# A nanobody against a Streptomyces peptidoglycan-binding domain-containing protein

Target, from an unclassified Streptomyces (possibly one domain of the protein): MRIRTAAAAAMLALASAAGTMTMATPASAAVSCDSYSHFQLTNGGWAEVPTKGSETDNTNCVLGPGNQSVAVVALQNTLNYCYLAPANKTRLALDGDYGAKTKAAVLYAQQQSGAGQDGVFGPQTSSKMKWYGYAQGCAKR

Starting nanobody, numbered sequentially along the chain: DVQLQASGGGSVQAGGSLRLSCVASQNVEDMINIGWYRQVPGSQRERVALIWAGVAFYAGSVEGRFTISRDNAKNSIYLQMNNLKPEDSAVYYCRATLSGQYWGQGTQVTVSS

This is the structural model for those sequences.
């Protein structure tokens, strides 16, 4: 009289139909930025922009949680001056560590720039955001 | 304008040491991004060491062997290079970021095996 509960398990075999997606790890070839390079901005200023390689023009790279590098320092510097300070938000330490605070700041910059809002710095975010040109102020590259 | 004057290059045998100096015409304390680059003929300039917001960063190839430092009273940045290798041979440049980008003239470092 009480055997029915086990029968439900048979349907579950399908639940693991997992289609799975190949979970694709986004091997989208997202190479990490490992350095920065100097880019002229549309206002004539010069900014440190994360790149693959030092003093290259290769912005086809990403920074995300767990990255530790001087490329993250370059990103944090621009986030501070072009996004956080103007909004009266707490600045990041320039520590080169892409942690939760850096991720939140990237998300804010993406919102302000109309970029995809995933908290991951990539080529789209780089092209849409403003960069810190020091005396010239903030402008796109 | 900021003027940067690099010196201290020379010839040394592998395992030796050199100290490069860069004297700035303005207060180095006011510069946020200042450091050392090197270039071998036929290659792009490579960043060797820098101070950014008081924090030092190094290229992996020199970490543990080179030390960047700043002397605000002398408006100078230094690169102490220890345990030099033949692959460290290059022209070394200092650079600063303030209102723009400023480069010193190069100083040659030659490390013989």
């Amino acid at each position: 009289m009480r055997i029915r509960t086990a029968a439900a398990a048979a349907m579950l075999a399908l639940a693991s139909a997992a289609g799975t997606m190949t979970m694709a790890t986004p091997a989208s070839a997202a190479v990490s930025c490992d350095s920065y390079s100097h880019f002229q901005l549309t206002n004539g200023g010069w900014a440190e922009v994360p790149t693959k390689g030092s003093e290259t023009d290769n912005t086809n790279c990403v920074l995300g949680p767990g990255n530790q590098s001087v490329a993250v320092v370059a990103l944090q510097n621009t986030l501070n001056y072009c996004y956080l300070a103007p909004a009266n938000k707490t600045r990041l330490a320039l520590d080169g560590d892409y942690g939760a605070k850096t991720k939140a700041a990237v998300l804010y910059a993406q919102q302000q720039s109309g970029a995809g809002q995933d908290g991951v710095f990539g080529p789209q975010t780089s092209s849409k955001m403003k960069w810190y040109g020091y005396a010239q102020g903030c402008a796109k590259r | 304008d900021v003027q940067l004057q690099a010196s201290g290059g020379g010839s040394v045998q592998a395992g030796g040491s050199l100290r490069l100096s860069c004297v700035a015409s303005q207060n180095v304390e006011d510069m946020i991004n200042i450091g050392w680059y090197r270039q071998v003929p036929g290659s792009q300039r490579e960043r060797v060491a820098l101070i950014w917001a008081g924090v030092a960063f190094y290229a992996g190839s020199v970490e543990g062997r080179f030390t960047i430092s700043r002397d605000n009273a002398k408006n100078s940045i230094y690169l102490q290079m220890n345990n030099l290798k033949p692959e460290d041979s290059a022209v070394y440049y200092c650079r600063a970021t303030l209102s723009g980008q400023y480069w010193g003239q190069g100083t040659q470092v030659t490390v013989s095996s």

All structures and effects described here are computed predictions, with no lab measurement behind them.

## CDR contacts with the target's strands and L94 loop

The first variant is A53M+T97K. The binder's A53, in CDR2, rests against target loop residue L94, and its T97, in CDR3, lies against target Y134. For this pair, the model expects binding to fall sharply. No reliable pose emerges, so the new contacts are unknown. Both side chains become much longer and may crowd the interface, but their effects cannot be separated.

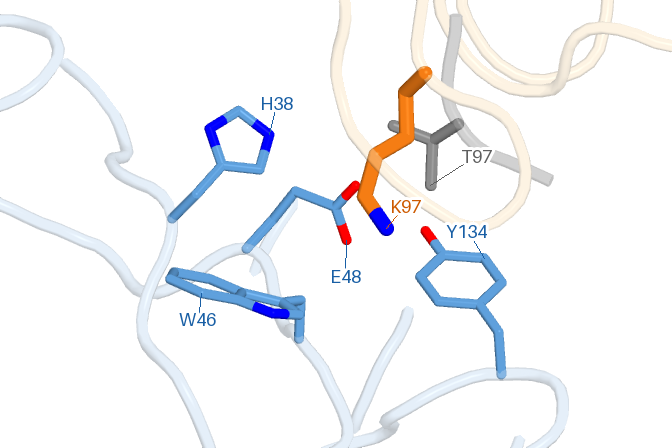
T97K near target H38, W46, E48 and Y134, with the old side chain gray, the new one orange and target residues blue. Here and below, any dashes link polar atoms that lie close in one sampled model; the discussion ignores those that don't recur across predictions.

A53R changes only the alanine that touches target L94. Its effect on binding is predicted to be strongly unfavorable. Again the model cannot place the binder with confidence. A long, charged side chain probably fits poorly where a methyl group meets a leucine, and the starting design stays in place.

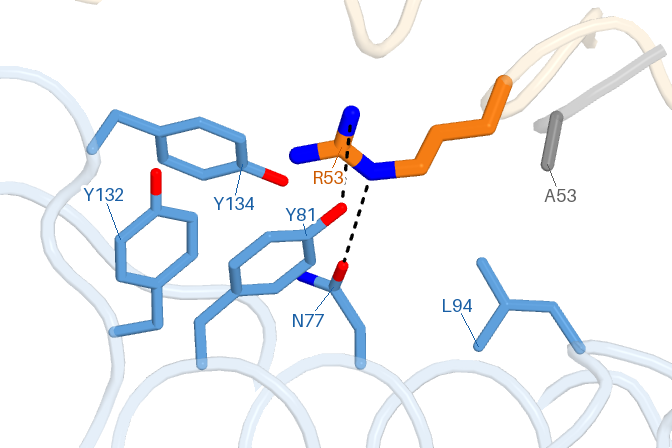
A53R with target N77, Y81, L94, Y132 and Y134.

N33L replaces a CDR1 asparagine that hydrogen-bonds to Y36 and E48 on the target's strands. Predicted binding goes down steeply, and there is no dependable complex to inspect. Leucine is close to asparagine in size but entirely nonpolar, so it may shield the target's hydroxyl and carboxylate from water while offering them nothing in return.

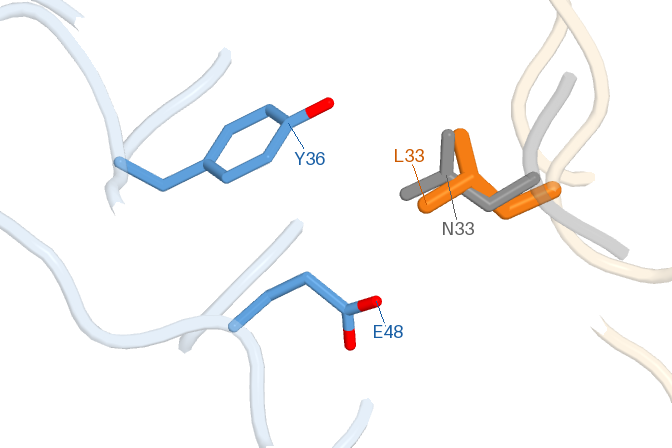
N33L with target Y36 and E48.

V55L lengthens a CDR2 residue that has no consistent contact with the target. Next to the starting design, this variant is predicted to bind far better. The leucine reaches target D95, and in CDR3 the binder's S99 gains a backbone-to-backbone hydrogen bond with target A135. The extra reach plausibly closes a gap and helps seat the whole binder. V55L is carried forward.

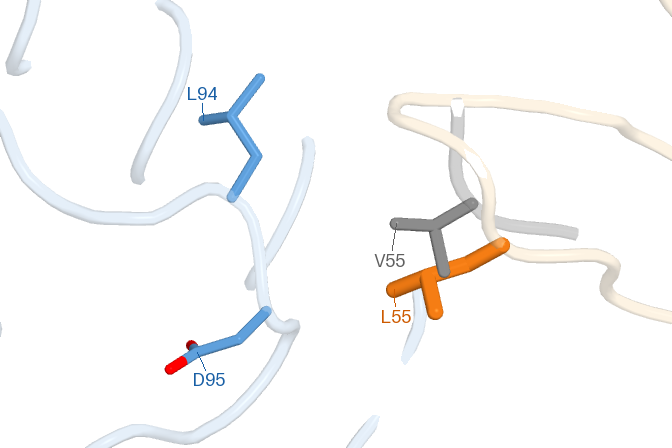
V55L with target L94 and D95.

## CDR3 and CDR1 around target H38 and Y134

L98I alters a CDR3 leucine that only grazes target Y134. Applied to the best design so far, it yields a looser binder in the prediction. Isoleucine makes the same marginal contact, so the interface does not explain the loss. Moving the branch next to the backbone may disturb the shape of the loop.

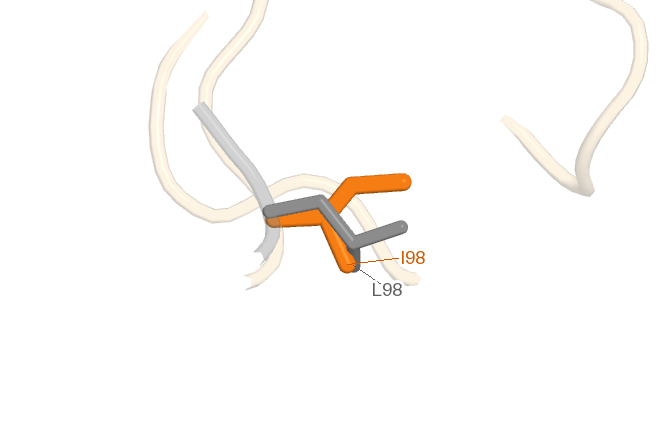
L98I, with no target residue near enough to be drawn.

R95N shortens an arginine at the base of CDR3 that hydrogen-bonds to target H38 and lies against it. The binder bearing R95N outperforms the best design so far in the model, and the substitution is kept. Yet the asparagine has no persistent target contact. Perhaps the arginine costs more in crowding or lost solvation than its hydrogen bond returns. From here on, the binder's Q101 hydrogen-bonds to target H38.

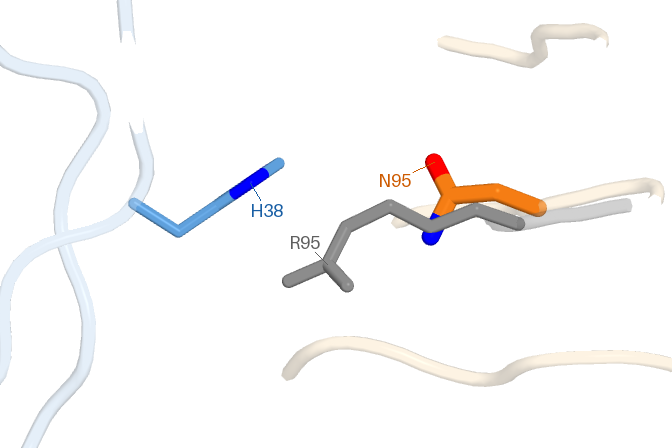
R95N with target H38.

I32V+T97I changes two binder residues, in CDR1 and CDR3, that both sit against target Y134. The model expects binding to drop a long way. Both new side chains still touch that tyrosine, so the contacts give no explanation. One position loses a carbon and the other trades a hydroxyl for hydrocarbon, and either could be responsible.

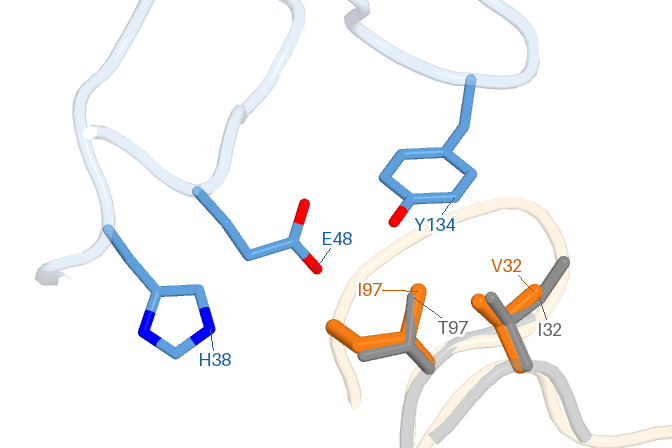
I32V+T97I with target H38, E48 and Y134.

I34M+Q101R combines a CDR1 position without regular target contact and the CDR3 glutamine that touches and hydrogen-bonds to target H38. The computed call on binding is strongly unfavorable. M34 makes no lasting contact either, while R101 stays against the histidine without the hydrogen bond. The arginine may be too long for this spot, though the methionine could also upset the nanobody's own packing.

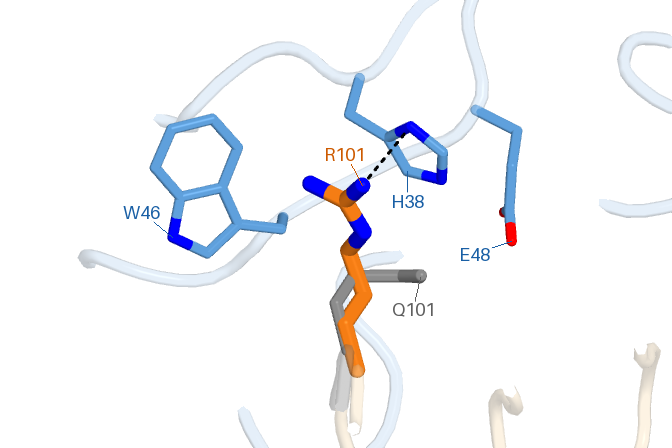
Q101R with target H38, W46 and E48.

Q101F changes that same glutamine beside target H38, this time alone. Predicted binding goes down by a wide margin. The ring contacts target H38, W46 and E55, the binder's N33 gains a hydrogen bond to target Y36, and its T97 gains one to target H38. However, binder L55 leaves target D95, and the backbone bond between binder S99 and target A135 disappears. The bulky ring seems to shift the binder, giving up the contacts that arrived with V55L.

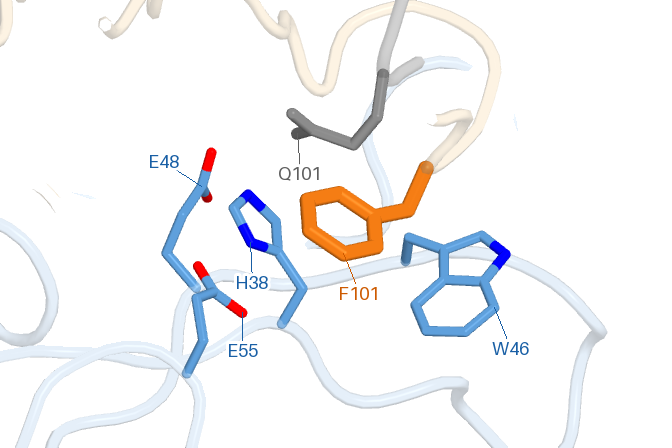
Q101F with target H38, W46, E48 and E55.

## CDR1 and CDR3 along target E48, Y134 and A135

N33H returns to the CDR1 asparagine, which in the best design so far hydrogen-bonds only to target E48. Compared with that design, the variant is predicted to bind about equally well. Histidine keeps the bond to the glutamate, presumably because a ring nitrogen can donate as the amide does. The asparagine stays.

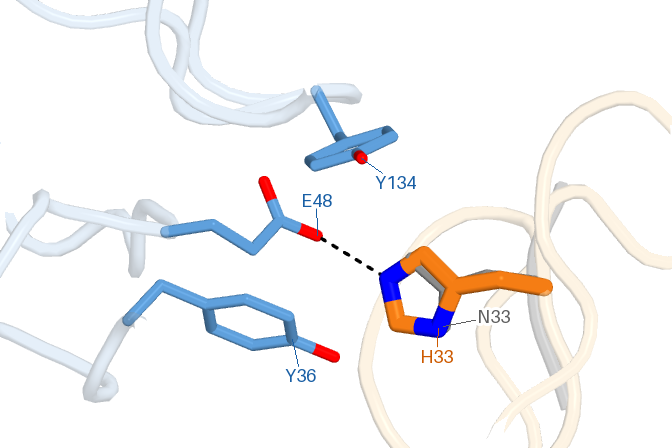
N33H with target Y36, E48 and Y134.

N33S puts a shorter polar residue in place of the same partner of target E48. In the model it yields a binder roughly equivalent to the best design so far, and it is not adopted. Serine has no stable target contact, so the hydrogen bond appears dispensable. Polarity near the carboxylate probably matters more, which would fit the leucine result, although that comes from an earlier design.

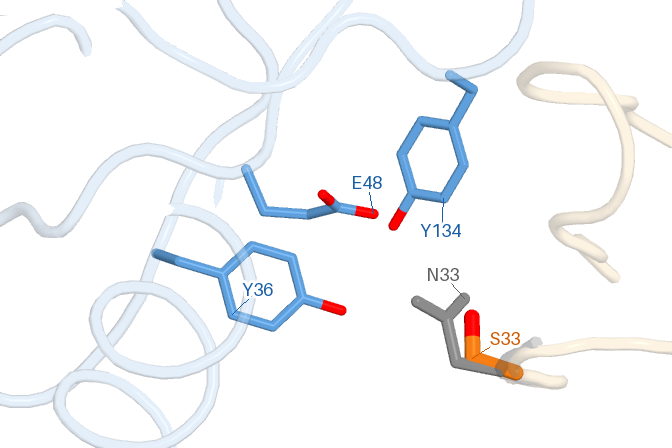
N33S with target Y36, E48 and Y134.

I32A+G100K trims the CDR1 isoleucine against target Y134 and adds a lysine at a CDR3 glycine with no sustained target contact. The binder bearing both outperforms the best design so far in predicted binding, and both are carried forward. A32 still touches the tyrosine, K100 finds no regular partner, and framework residue R47 loses its packing against target S54. These contacts do not explain the gain. Reduced crowding or an altered CDR3 conformation is possible, but neither substitution can be credited alone.

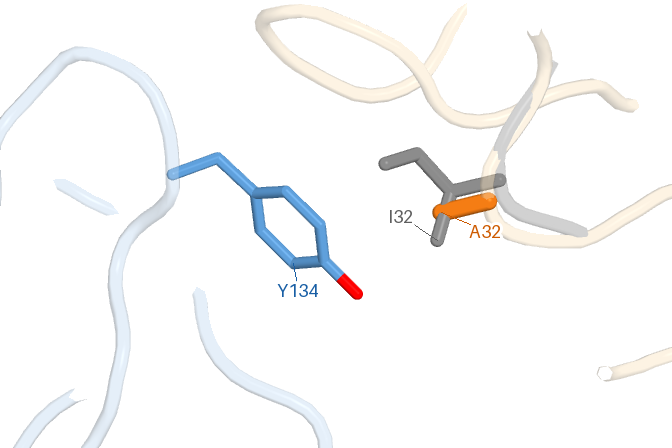
I32A with target Y134.

Q101P removes the binder's amide that hydrogen-bonds to target H38. The model expects binding to hold, and the glutamine is retained. Proline lies against target H38 and W46, binder W103 picks up target H38, and binder R47 again meets target S54. This packing may offset the missing hydrogen bond. Alongside the phenylalanine result, it suggests that compactness matters more than polarity here.

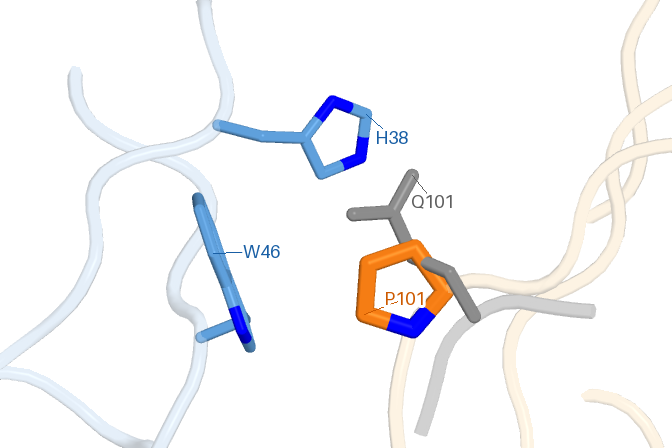
Q101P with target H38 and W46.

T97N+S99W changes two CDR3 residues: the threonine against target Y134 and the serine whose backbone bonds to target A135. The predicted effect on binding is heavily unfavorable. N97 leaves the tyrosine and only brushes target H38 and E48, while W99 skims target Y134 and A135 without the backbone bond. CDR3 appears to lose its seat on this edge, through either substitution or both.

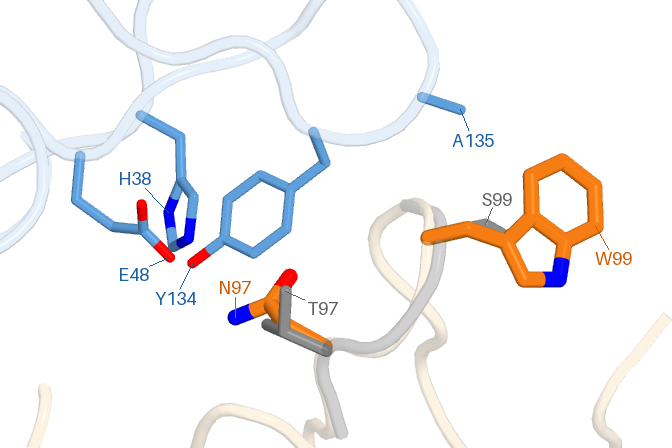
T97N+S99W with target H38, E48, Y134 and A135.

## CDR2 and CDR3 at the target's loops and helix

A53T modestly enlarges the CDR2 alanine next to target L94. Predicted binding goes down, though less than with arginine. Threonine keeps the contact and even adds a hydrogen bond to that leucine's backbone. The likely reading is that space is tight, and the new bond does not pay for a branched, polar side chain.

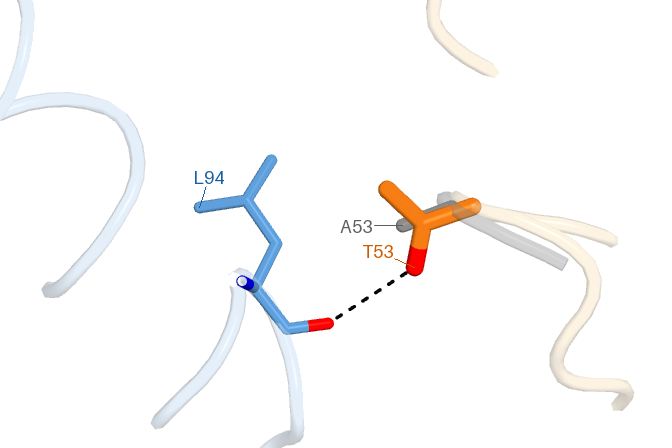
A53T with target L94.

S99D places a negative charge on the CDR3 residue whose backbone pairs with target A135. Next to the best design so far, it is expected to bind about equally well, so the serine remains. Aspartate preserves the backbone hydrogen bond. Because that interaction uses main-chain atoms, a small side chain can probably vary as long as the loop keeps its path.

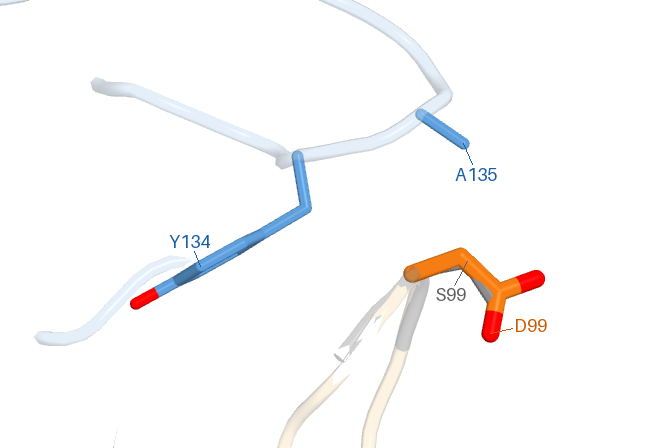
S99D with target Y134 and A135.

F57W enlarges the CDR2 ring that covers V70 and V73 on the target's helix. It yields a binder predicted to match the best design so far, and it is not taken forward. Tryptophan keeps both valines and extends to target S69 and G96. Phenylalanine may already cover the useful hydrophobic surface, leaving the added contacts little to contribute.

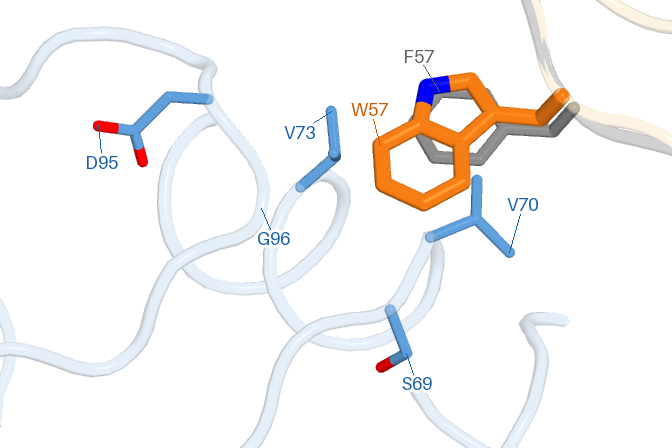
F57W with target S69, V70, V73, D95 and G96.

L55F+L98M replaces the CDR2 leucine against target D95 and the CDR3 leucine at the fringe of target Y134. The binder bearing this pair underperforms the best design so far in the prediction. F55 still meets the aspartate and M98 remains marginal, but binder F57 loses target V73. The new ring may nudge CDR2 away from the helix, although a cost from the methionine cannot be excluded.

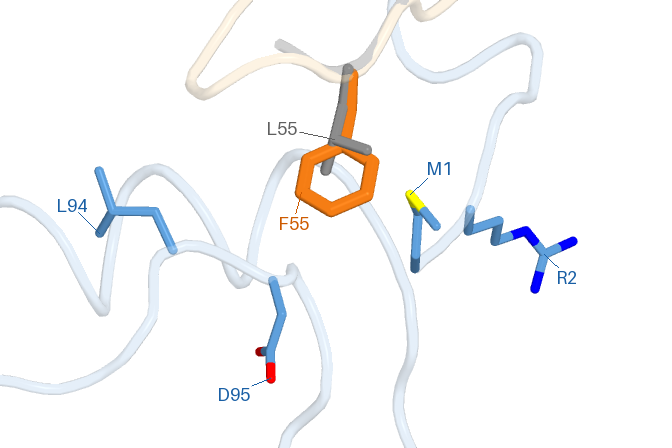
L55F with target M1, R2, L94 and D95, shown with the old binder laid onto the new pose.

## The whole interface

The best design overall carries I32A+V55L+R95N+G100K. It is predicted to bind far better than the starting nanobody, with a confidently modelled interface.

Final sequence: DVQLQASGGGSVQAGGSLRLSCVASQNVEDMANIGWYRQVPGSQRERVALIWAGLAFYAGSVEGRFTISRDNAKNSIYLQMNNLKPEDSAVYYCNATLSKQYWGQGTQVTVSS

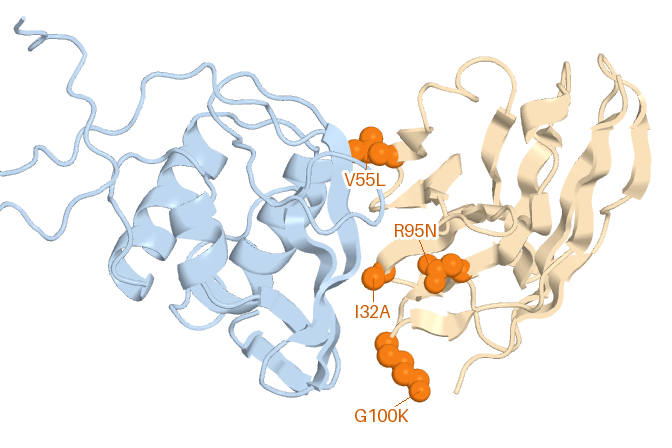
The final complex, with the target pale blue, the binder pale orange and side chains that differ from the start as orange spheres.

The predictions favor an aromatic and aliphatic CDR2 over the target's helix and neighboring strands. Binder W52 spans target Y36, E48, V73, A74 and N77, binder L50 adds to the cover on Y36, and binder F57 caps target V70 and V73. In the framework, R47 hydrogen-bonds to target S35, Y36 and S54 and forms a salt bridge with target E55, which binder Y37 also touches. Of these binder residues only F57 is varied, with tryptophan an equal alternative, so the case for the others rests on their modelled contacts.

At the target's L94 and D95 loop, the model prefers alanine at binder position 53 and leucine at 55. Near target E48, binder position 33 does best with a polar residue, whether asparagine, histidine or serine. Around target H38, asparagine is favored over arginine at binder 95, and glutamine or proline suits binder 101. Along target Y134 and A135, the favored binder has A32 together with K100, retains T97 and L98, and uses serine or aspartate at 99 with the backbone hydrogen bond intact.

The predictions argue against larger residues at binder position 53, leucine at 33, isoleucine at 98 and a bulky ring at 101. T97 is best left alone, since every variant changing it fares much worse, although always with a second substitution present. Added contacts by themselves are a poor guide on this target. What the model favors is a set of side chains that fit without pulling CDR2 off the helix and D95 loop, or CDR3 off Y134 and A135.